Researcher: The target is prefoldin subunit beta from a Candidatus Woesearchaeota archaeon: MDNVDKETKSKISRLQILEQRINSFILQKQTFQTQLLETENALGEIENSSETYKIVGNIMVSTEKNDLKNELTSKKDVLKLKVKNIEKEENKMREEANVLQKEVLSKIGK

The starting nanobody is: QVQLVETGGGLVQPGGSLRLSCTASGFTFSSAMMTWYRQAPGKQRELVAVITGLLQLANYTDSVRGRFTISRDNTKNMVYLQMNSLKPEDTAVYYCNVLGSDSWGQGTQVTVSS

Co-folded model of the target and the binder:
């Protein structure tokens, strides 16, 4: 049946592609949020530790507590920024998807 | 082929609520954009709501926005329409479909009357 013109079919295809991109950003955000949680937990554990270590290659080596704390704090700040930037991009794409859906509704709904 | 079965219609007073259900088969449901249409007596069928497959992003015509909610369950191949604050002008036969298909179910009658 020909109740959907080519322009509207194109918008439906664009919406599906946009949905895939949004989903990709959601998955990437989850990865950064997991790393952020791990980093925050490690910072919490350092506060009560007398000795700290890190893995270099396949070998565990001792490290200075303050150096490790500074390294993890920097990693935490970078991860927070990455999550914030992904959320900004996700929101922009969700707004674009909303506009496309309304356009599709107005053309088919008449 | 595409098969759609709508249920859940009935007679309800203005301000009341109904929940429509649709069972779908014959296509890849989880990725499909699903829709609800309605057709009042003597009028053409009109689209009222749409929902995407992957992220389940929903949208509505202005006449039902804020009152109707489209949702889906991809594990059961079902789509739903929760209708609240019903008005006499919502009286119609309601149909679900996959966007772009010309295969139709029997629909389910919704009548809003005091």
């Amino acid at each position: 049946m020909d109740n959907v013109d080519k322009e509207t079919k194109s918008k439906i295809s664009r919406l599906q592609i946009l949905e895939q991109r949004i989903n990709s950003f959601i998955l990437q955000k989850q990865t950064f949020q997991t790393q952020l949680l791990e980093t925050e937990n490690a910072l919490g554990e350092i506060e009560n530790s007398s000795e700290t270590y890190k893995i270099v290659g396949n070998i565990m080596v001792s490290t200075e507590k303050n150096d490790l704390k500074n390294e993890l704090t920097s990693k935490k700040d970078v991860l927070k920024l990455k999550v914030k930037n992904i959320e900004k991009e996700e929101n922009k794409m969700r707004e674009e998807a909303n506009v496309l859906q309304k356009e599709v509704l107005s053309k088919i709904g008449k | 082929q595409v098969q759609l079965v709508e249920t859940g219609g009935g007679l309800v007073q203005p301000g009341g609520s109904l929940r429509l259900s649709c069972t779908a088969s014959g296509f890849t449901f989880s990725s499909a954009m699903m829709t609800w249409y309605r057709q009042a007596p003597g009028k053409q069928r009109e689209l009222v709501a749409v929902i995407t497959g992957l992220l389940q992003l929903a949208n509505y015509t202005d006449s039902v926005r804020g009152r109707f909610t489209i949702s889906r369950d991809n594990t059961k191949n079902m789509v739903y329409l929760q209708m609240n604050s019903l008005k006499p002008e919502d009286t119609a036969v309601y149909y679900c479909n996959v966007l772009g298909s010309d295969s139709w179910g029997q629909g389910t009658q919704v009548t809003v009357s005091s």

How does it sit?

Modeller: Every structure and outcome here is computed from models, not measured. Numbering runs sequentially along each chain, not by an antibody scheme.

The binder lies across two helical stretches. Its CDR2 residues T52, L54 and L55 hydrogen-bond to target E19, while L57 and N59 bond to target Q101. Binder Y37, L47 and V50 cover the hydrophobic patch at target L105 and I108, and M33 in CDR1 meets target L15.

Researcher: Tighter or looser binding after L55->Y/L99->F/D102->V?

Modeller: Much looser, by prediction. Binder L55 lies against target E19, I22 and N23. In CDR3, L99 touches target I12 and I108, and D102 bonds to the backbone of target M1. The candidate finds no reliable pose; its rings may crowd sites that fit leucine.

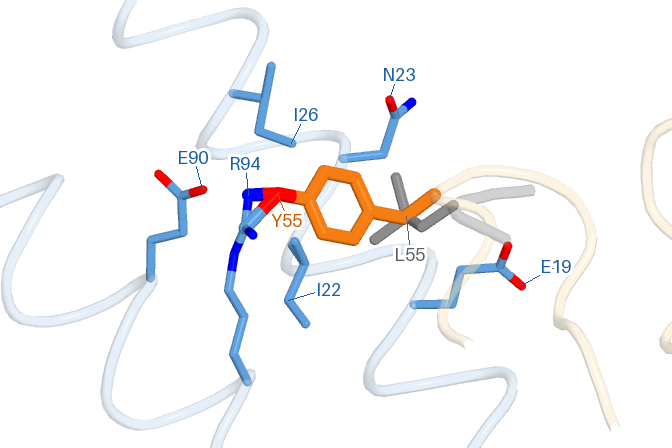
L55->Y near target E19, I22 and N23, with the old side chain gray, the new one orange and target residues blue. Each close-up shows one of several predicted models, with close polar atoms joined by dashes; some don't hold up in repeat predictions, and the text doesn't count them.

Researcher: Which way does L54->G/L55->G/L57->Q shift affinity?

Modeller: Sharply downward, the model predicts. No trustworthy placement emerges. Glycine could keep the backbone bonds to target E19, but it removes the side chains covering I22 and N23 and probably loosens CDR2.

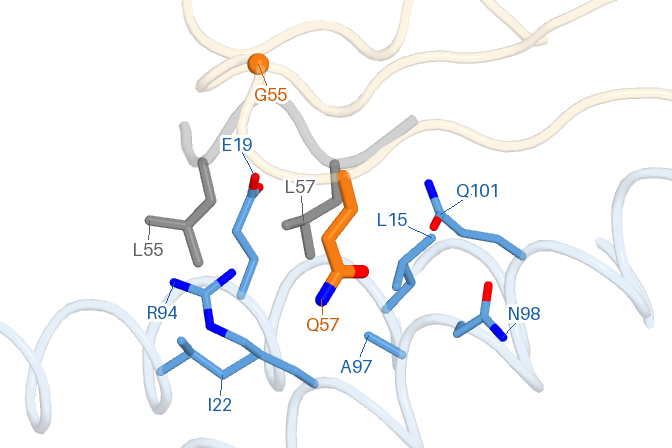
L57->Q and L55->G laid onto the earlier pose, near target E19, I22 and Q101.

Researcher: Is L54->Y/L57->S/N59->F harmful or helpful?

Modeller: Harmful, as modelled. Binder Y54 reaches target Q20 but loses the backbone bond to E19, and S57 loses its bond to Q101. F59 still touches target Q101 and L105 but cannot hydrogen-bond to N98 or Q101 as asparagine does. The added bulk apparently fails to repay those losses.

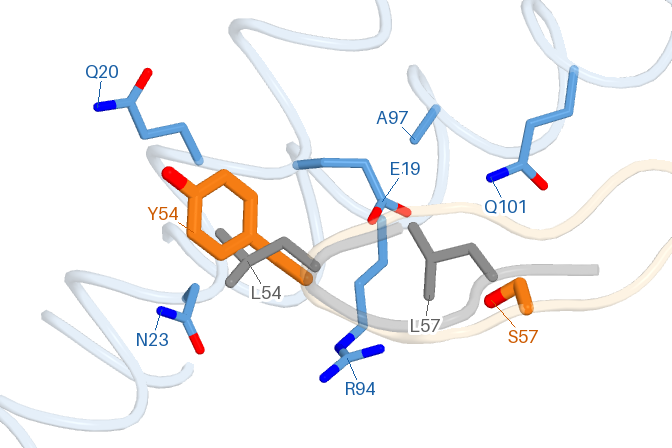
L54->Y and L57->S near target E19, Q20, N23 and Q101.

Researcher: I need something at least as good as the incumbent. Does L57->T/A58->T/N59->H clear that bar?

Modeller: No, it is predicted to fall short. This CDR2 stretch faces target Q101, which binder A58 only grazes. The new pose is uncertain, though histidine may be unable to reproduce the amide bonds of N59.

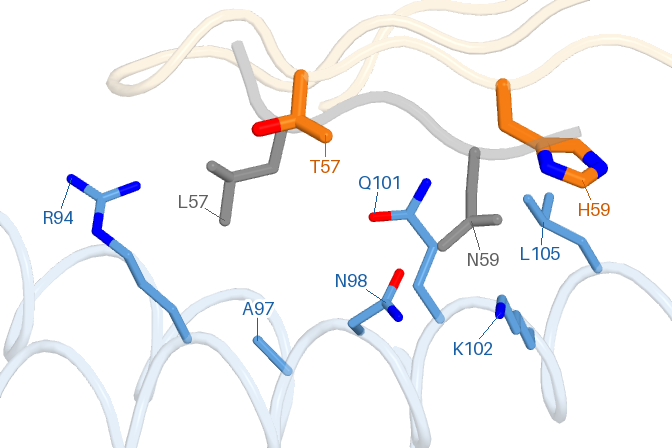
N59->H and L57->T near target N98, Q101 and L105.

Researcher: How does M33->L/T52->Y/N59->Q alter recognition?

Modeller: Predicted recognition worsens greatly, with no dependable pose. The changes affect the binder's contacts with target L15, E19 and Q101 at once. Tyrosine and glutamine both carry their polar groups farther out, perhaps overshooting their partners.

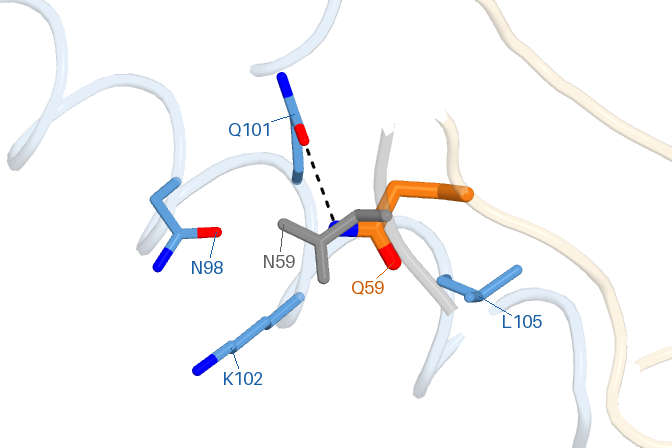
N59->Q near target N98, Q101 and L105.

Researcher: Tighter or looser with N59->T/L99->I/D102->H?

Modeller: Looser, in the prediction. Threonine may be too short to bridge target N98 and Q101. But both CDR3 contacts change too, and without a settled pose the cause stays open.

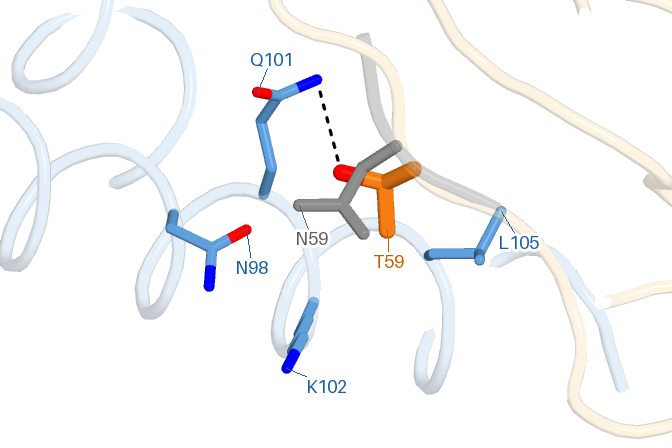
N59->T near target N98 and Q101.

Researcher: Predict the direction of affinity for V50->L/L54->I/G100->L.

Modeller: Upward; affinity likely rises. Binder L50 adds target Q101 to its contact with L105, and I54 preserves the hold on E19 and N23. In CDR3, G100 only skims target V4, whereas L100 rests against V4 and I12, although D102 slips from M1. Extra hydrophobic burial plausibly helps, but no change is isolated. All three carry forward as the new incumbent.

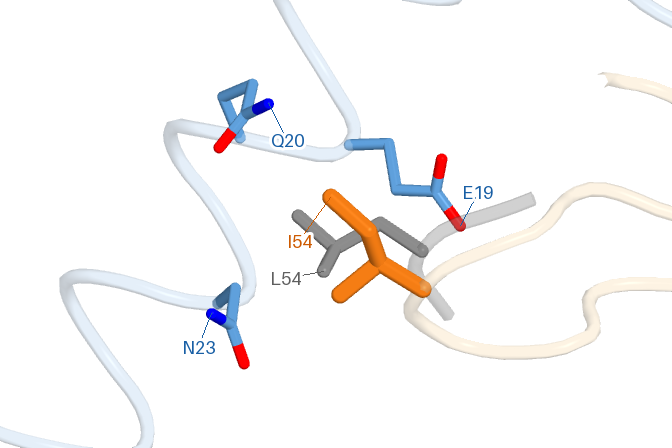
L54->I near target E19, Q20 and N23.

Researcher: Does L50->Y/T52->L/L100->Y help or harm the complex?

Modeller: It is expected to do serious harm, and the placement is unresolved. Leucine lacks the hydroxyl that binder T52 offers target E19, and the tyrosines may overfill the sites beside target L105 and I12.

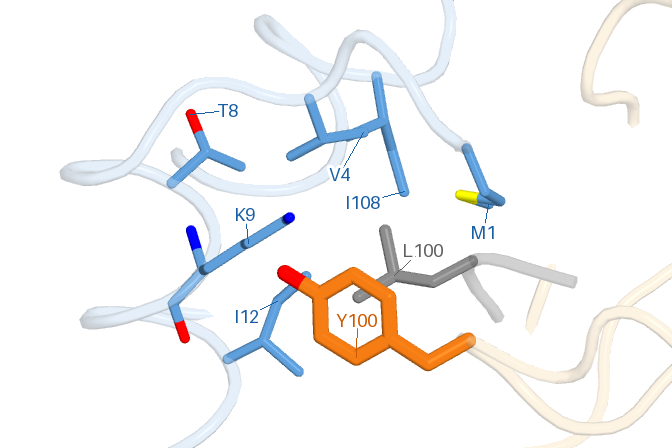
L100->Y near target V4, K9 and I12.

Researcher: Does T52->K/I54->N/L99->F at least match the incumbent?

Modeller: No, it is predicted to fall far short. Lysine might seem a natural partner for target E19, but it is much longer than threonine, and N54 gives up a hydrophobic side chain. With no credible pose, neither these nor the ring at 99 can be singled out.

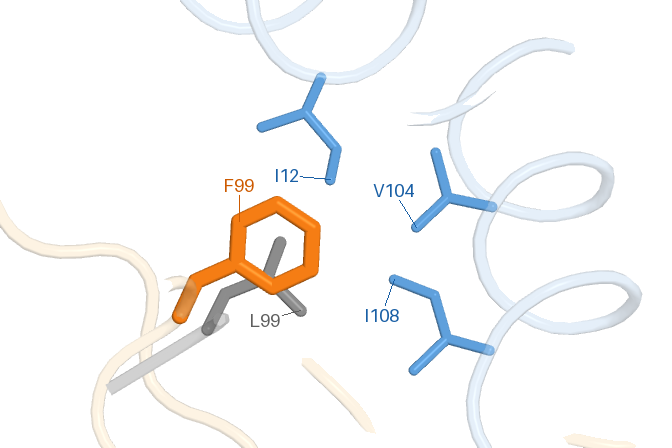
L99->F laid onto the earlier pose, near target I12, V104 and I108.

Researcher: What does T52->F/L100->D/D102->Y do to recognition?

Modeller: Modelled recognition becomes much worse. Binder F52 touches target L15, E19 and A97 but loses the hydrogen bond to E19, though the G53 backbone gains one. D100 leaves target V4 and I12, as a charge on a greasy surface might, and Y102 merely brushes target D2.

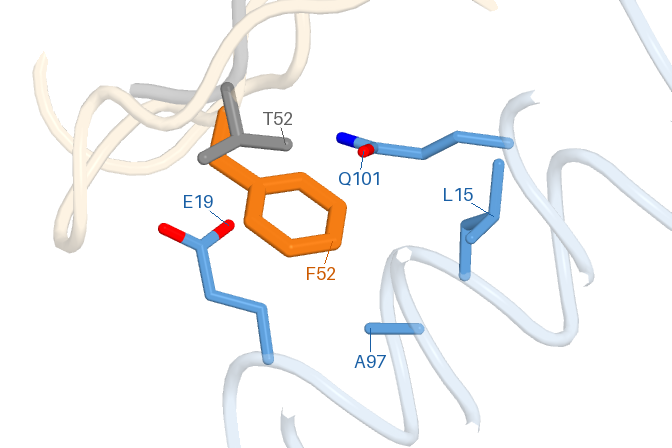
T52->F near target L15, E19 and A97.

Researcher: Tighter or looser after L50->V/L55->I/L99->I?

Modeller: Neither, really; predicted binding is about the same. Binder V50 and I99 keep their predecessors' partners, while I55 retains target E19 and I22 but drops N23. Small gains and losses appear elsewhere. Similar aliphatic side chains seem tolerated here, and the incumbent stays.

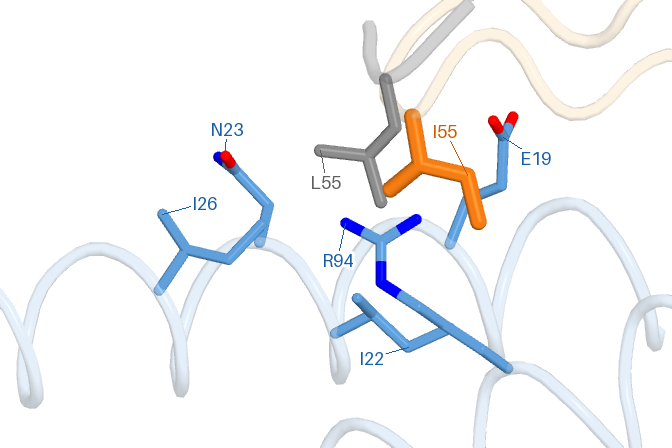
L55->I near target E19, I22 and N23.

Researcher: Where does I54->W/L55->Y/L57->N send affinity?

Modeller: Steeply downward, by prediction. The binder has no convincing placement. Two large rings may stop the CDR2 backbone from approaching target E19.

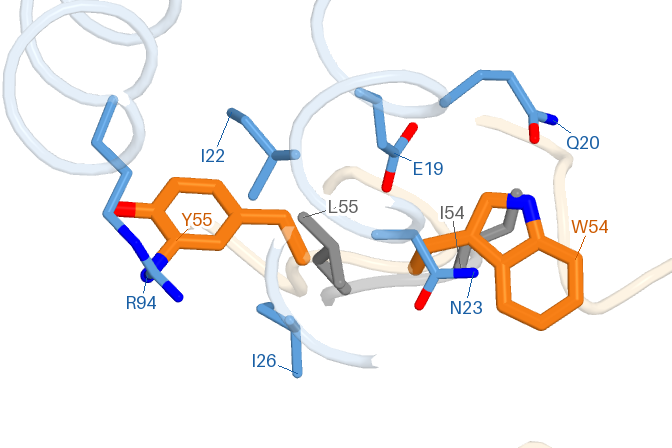
L55->Y and I54->W near target E19, I22 and N23.

Researcher: Is N59->D/L100->V/S101->G helpful or harmful?

Modeller: Very harmful, as computed. Binder D59 stays beside target Q101 and L105 but loses the bonds to N98 and Q101, plausibly because its side chain has no donor. The shorter V100 keeps target V4 but no longer reaches I12. Binder position 101 only skims target M1 either way.

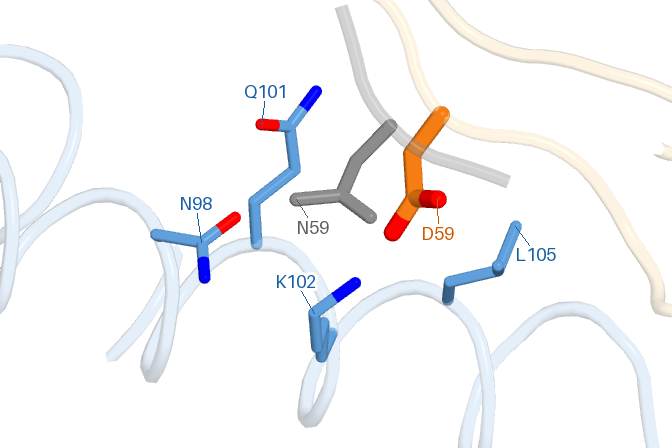
N59->D near target N98, Q101 and K102.

Researcher: Is L55->H/L99->Y/D102->Y at least the incumbent's equal?

Modeller: No, the prediction puts it far behind, with no clear pose. Polar rings replace the leucines facing target I22 and I12, probably a poor fit for those surfaces. Binder D102 has little contact left to lose.

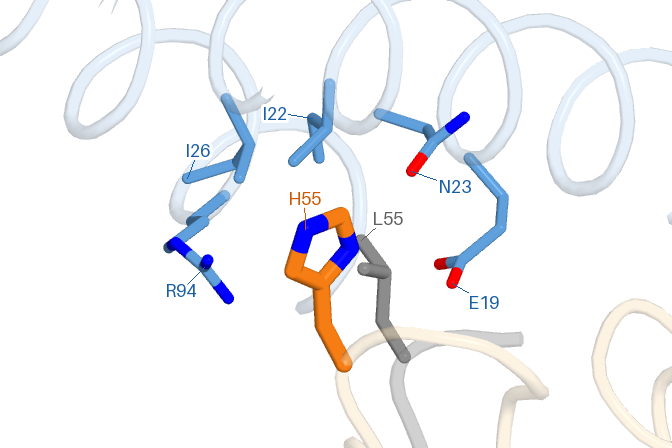
L55->H near target E19, I22 and N23.

Researcher: How does recognition respond to T52->K/I54->D/L99->I?

Modeller: It is predicted to worsen greatly, and the pose is unreliable. Binder I99 appears in an earlier neutral candidate, so suspicion falls on CDR2, where K52 removes the hydroxyl and D54 brings a negative charge near target E19.

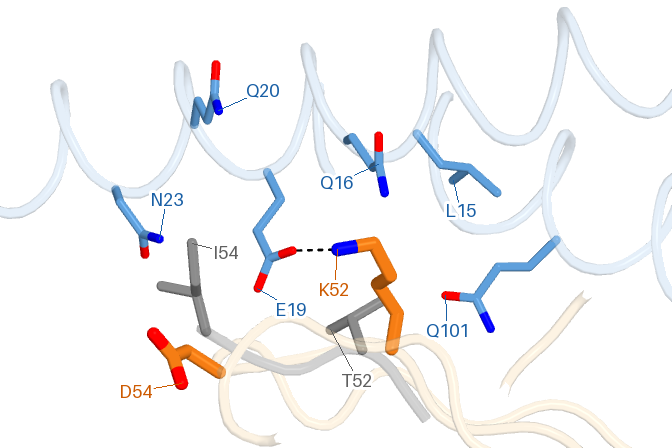
T52->K and I54->D near target E19 and N23.

Researcher: Tighter or looser with G53->A/Q56->Y/L99->M?

Modeller: Tighter, the model predicts. In CDR2, A53 and Y56 only graze target E19, like their predecessors, while M99 keeps target I12 and loses I108. These contacts do not explain the gain. Alanine might stiffen the loop, but that is conjecture. All three changes are kept.

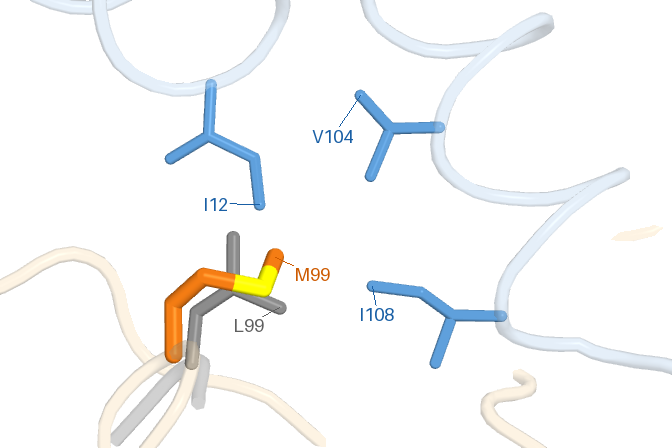
L99->M near target I12, V104 and I108.

Researcher: Which design is best overall?

Modeller: That candidate, which carries V50->L/G53->A/L54->I/Q56->Y/L99->M/G100->L. Its predicted binding is far better than the start's, with moderate confidence in the interface. Its sequence is: QVQLVETGGGLVQPGGSLRLSCTASGFTFSSAMMTWYRQAPGKQRELVALITAILYLANYTDSVRGRFTISRDNTKNMVYLQMNSLKPEDTAVYYCNVMLSDSWGQGTQVTVSS

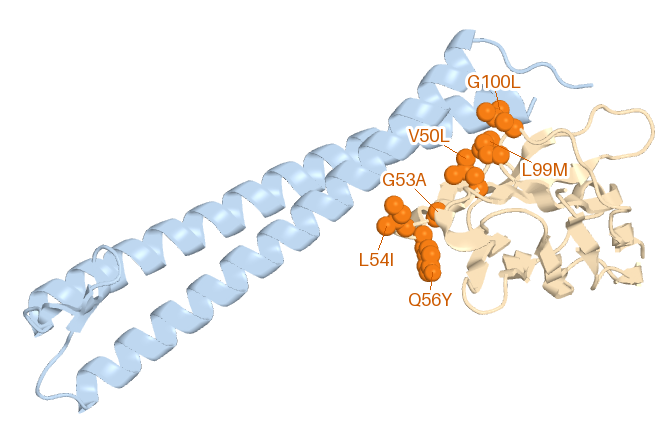
The final complex, with the target pale blue, the binder pale orange and side chains that differ from the start as orange spheres.

Researcher: What does this target want from a binder?

Modeller: The predictions favor hydrogen bonds at target E19, N98 and Q101, surrounded by aliphatic contacts. On the binder, that means threonine at 52, asparagine at 59, and leucine or isoleucine at 54 and 55, whose backbones bond to E19. L57 adds a backbone bond to Q101.

They also favor keeping binder M33 against target L15, and Y37, L47 and leucine or valine at 50 over target L105 and I108. In CDR3, methionine, leucine or isoleucine at 99 and a leucine at 100 suit the surface around target I12.

They disfavor replacing T52 or N59, or putting rings or charges at the aliphatic contact positions, although Y56 is accommodated at the edge. Since changes always come in groups, these preferences remain inferences.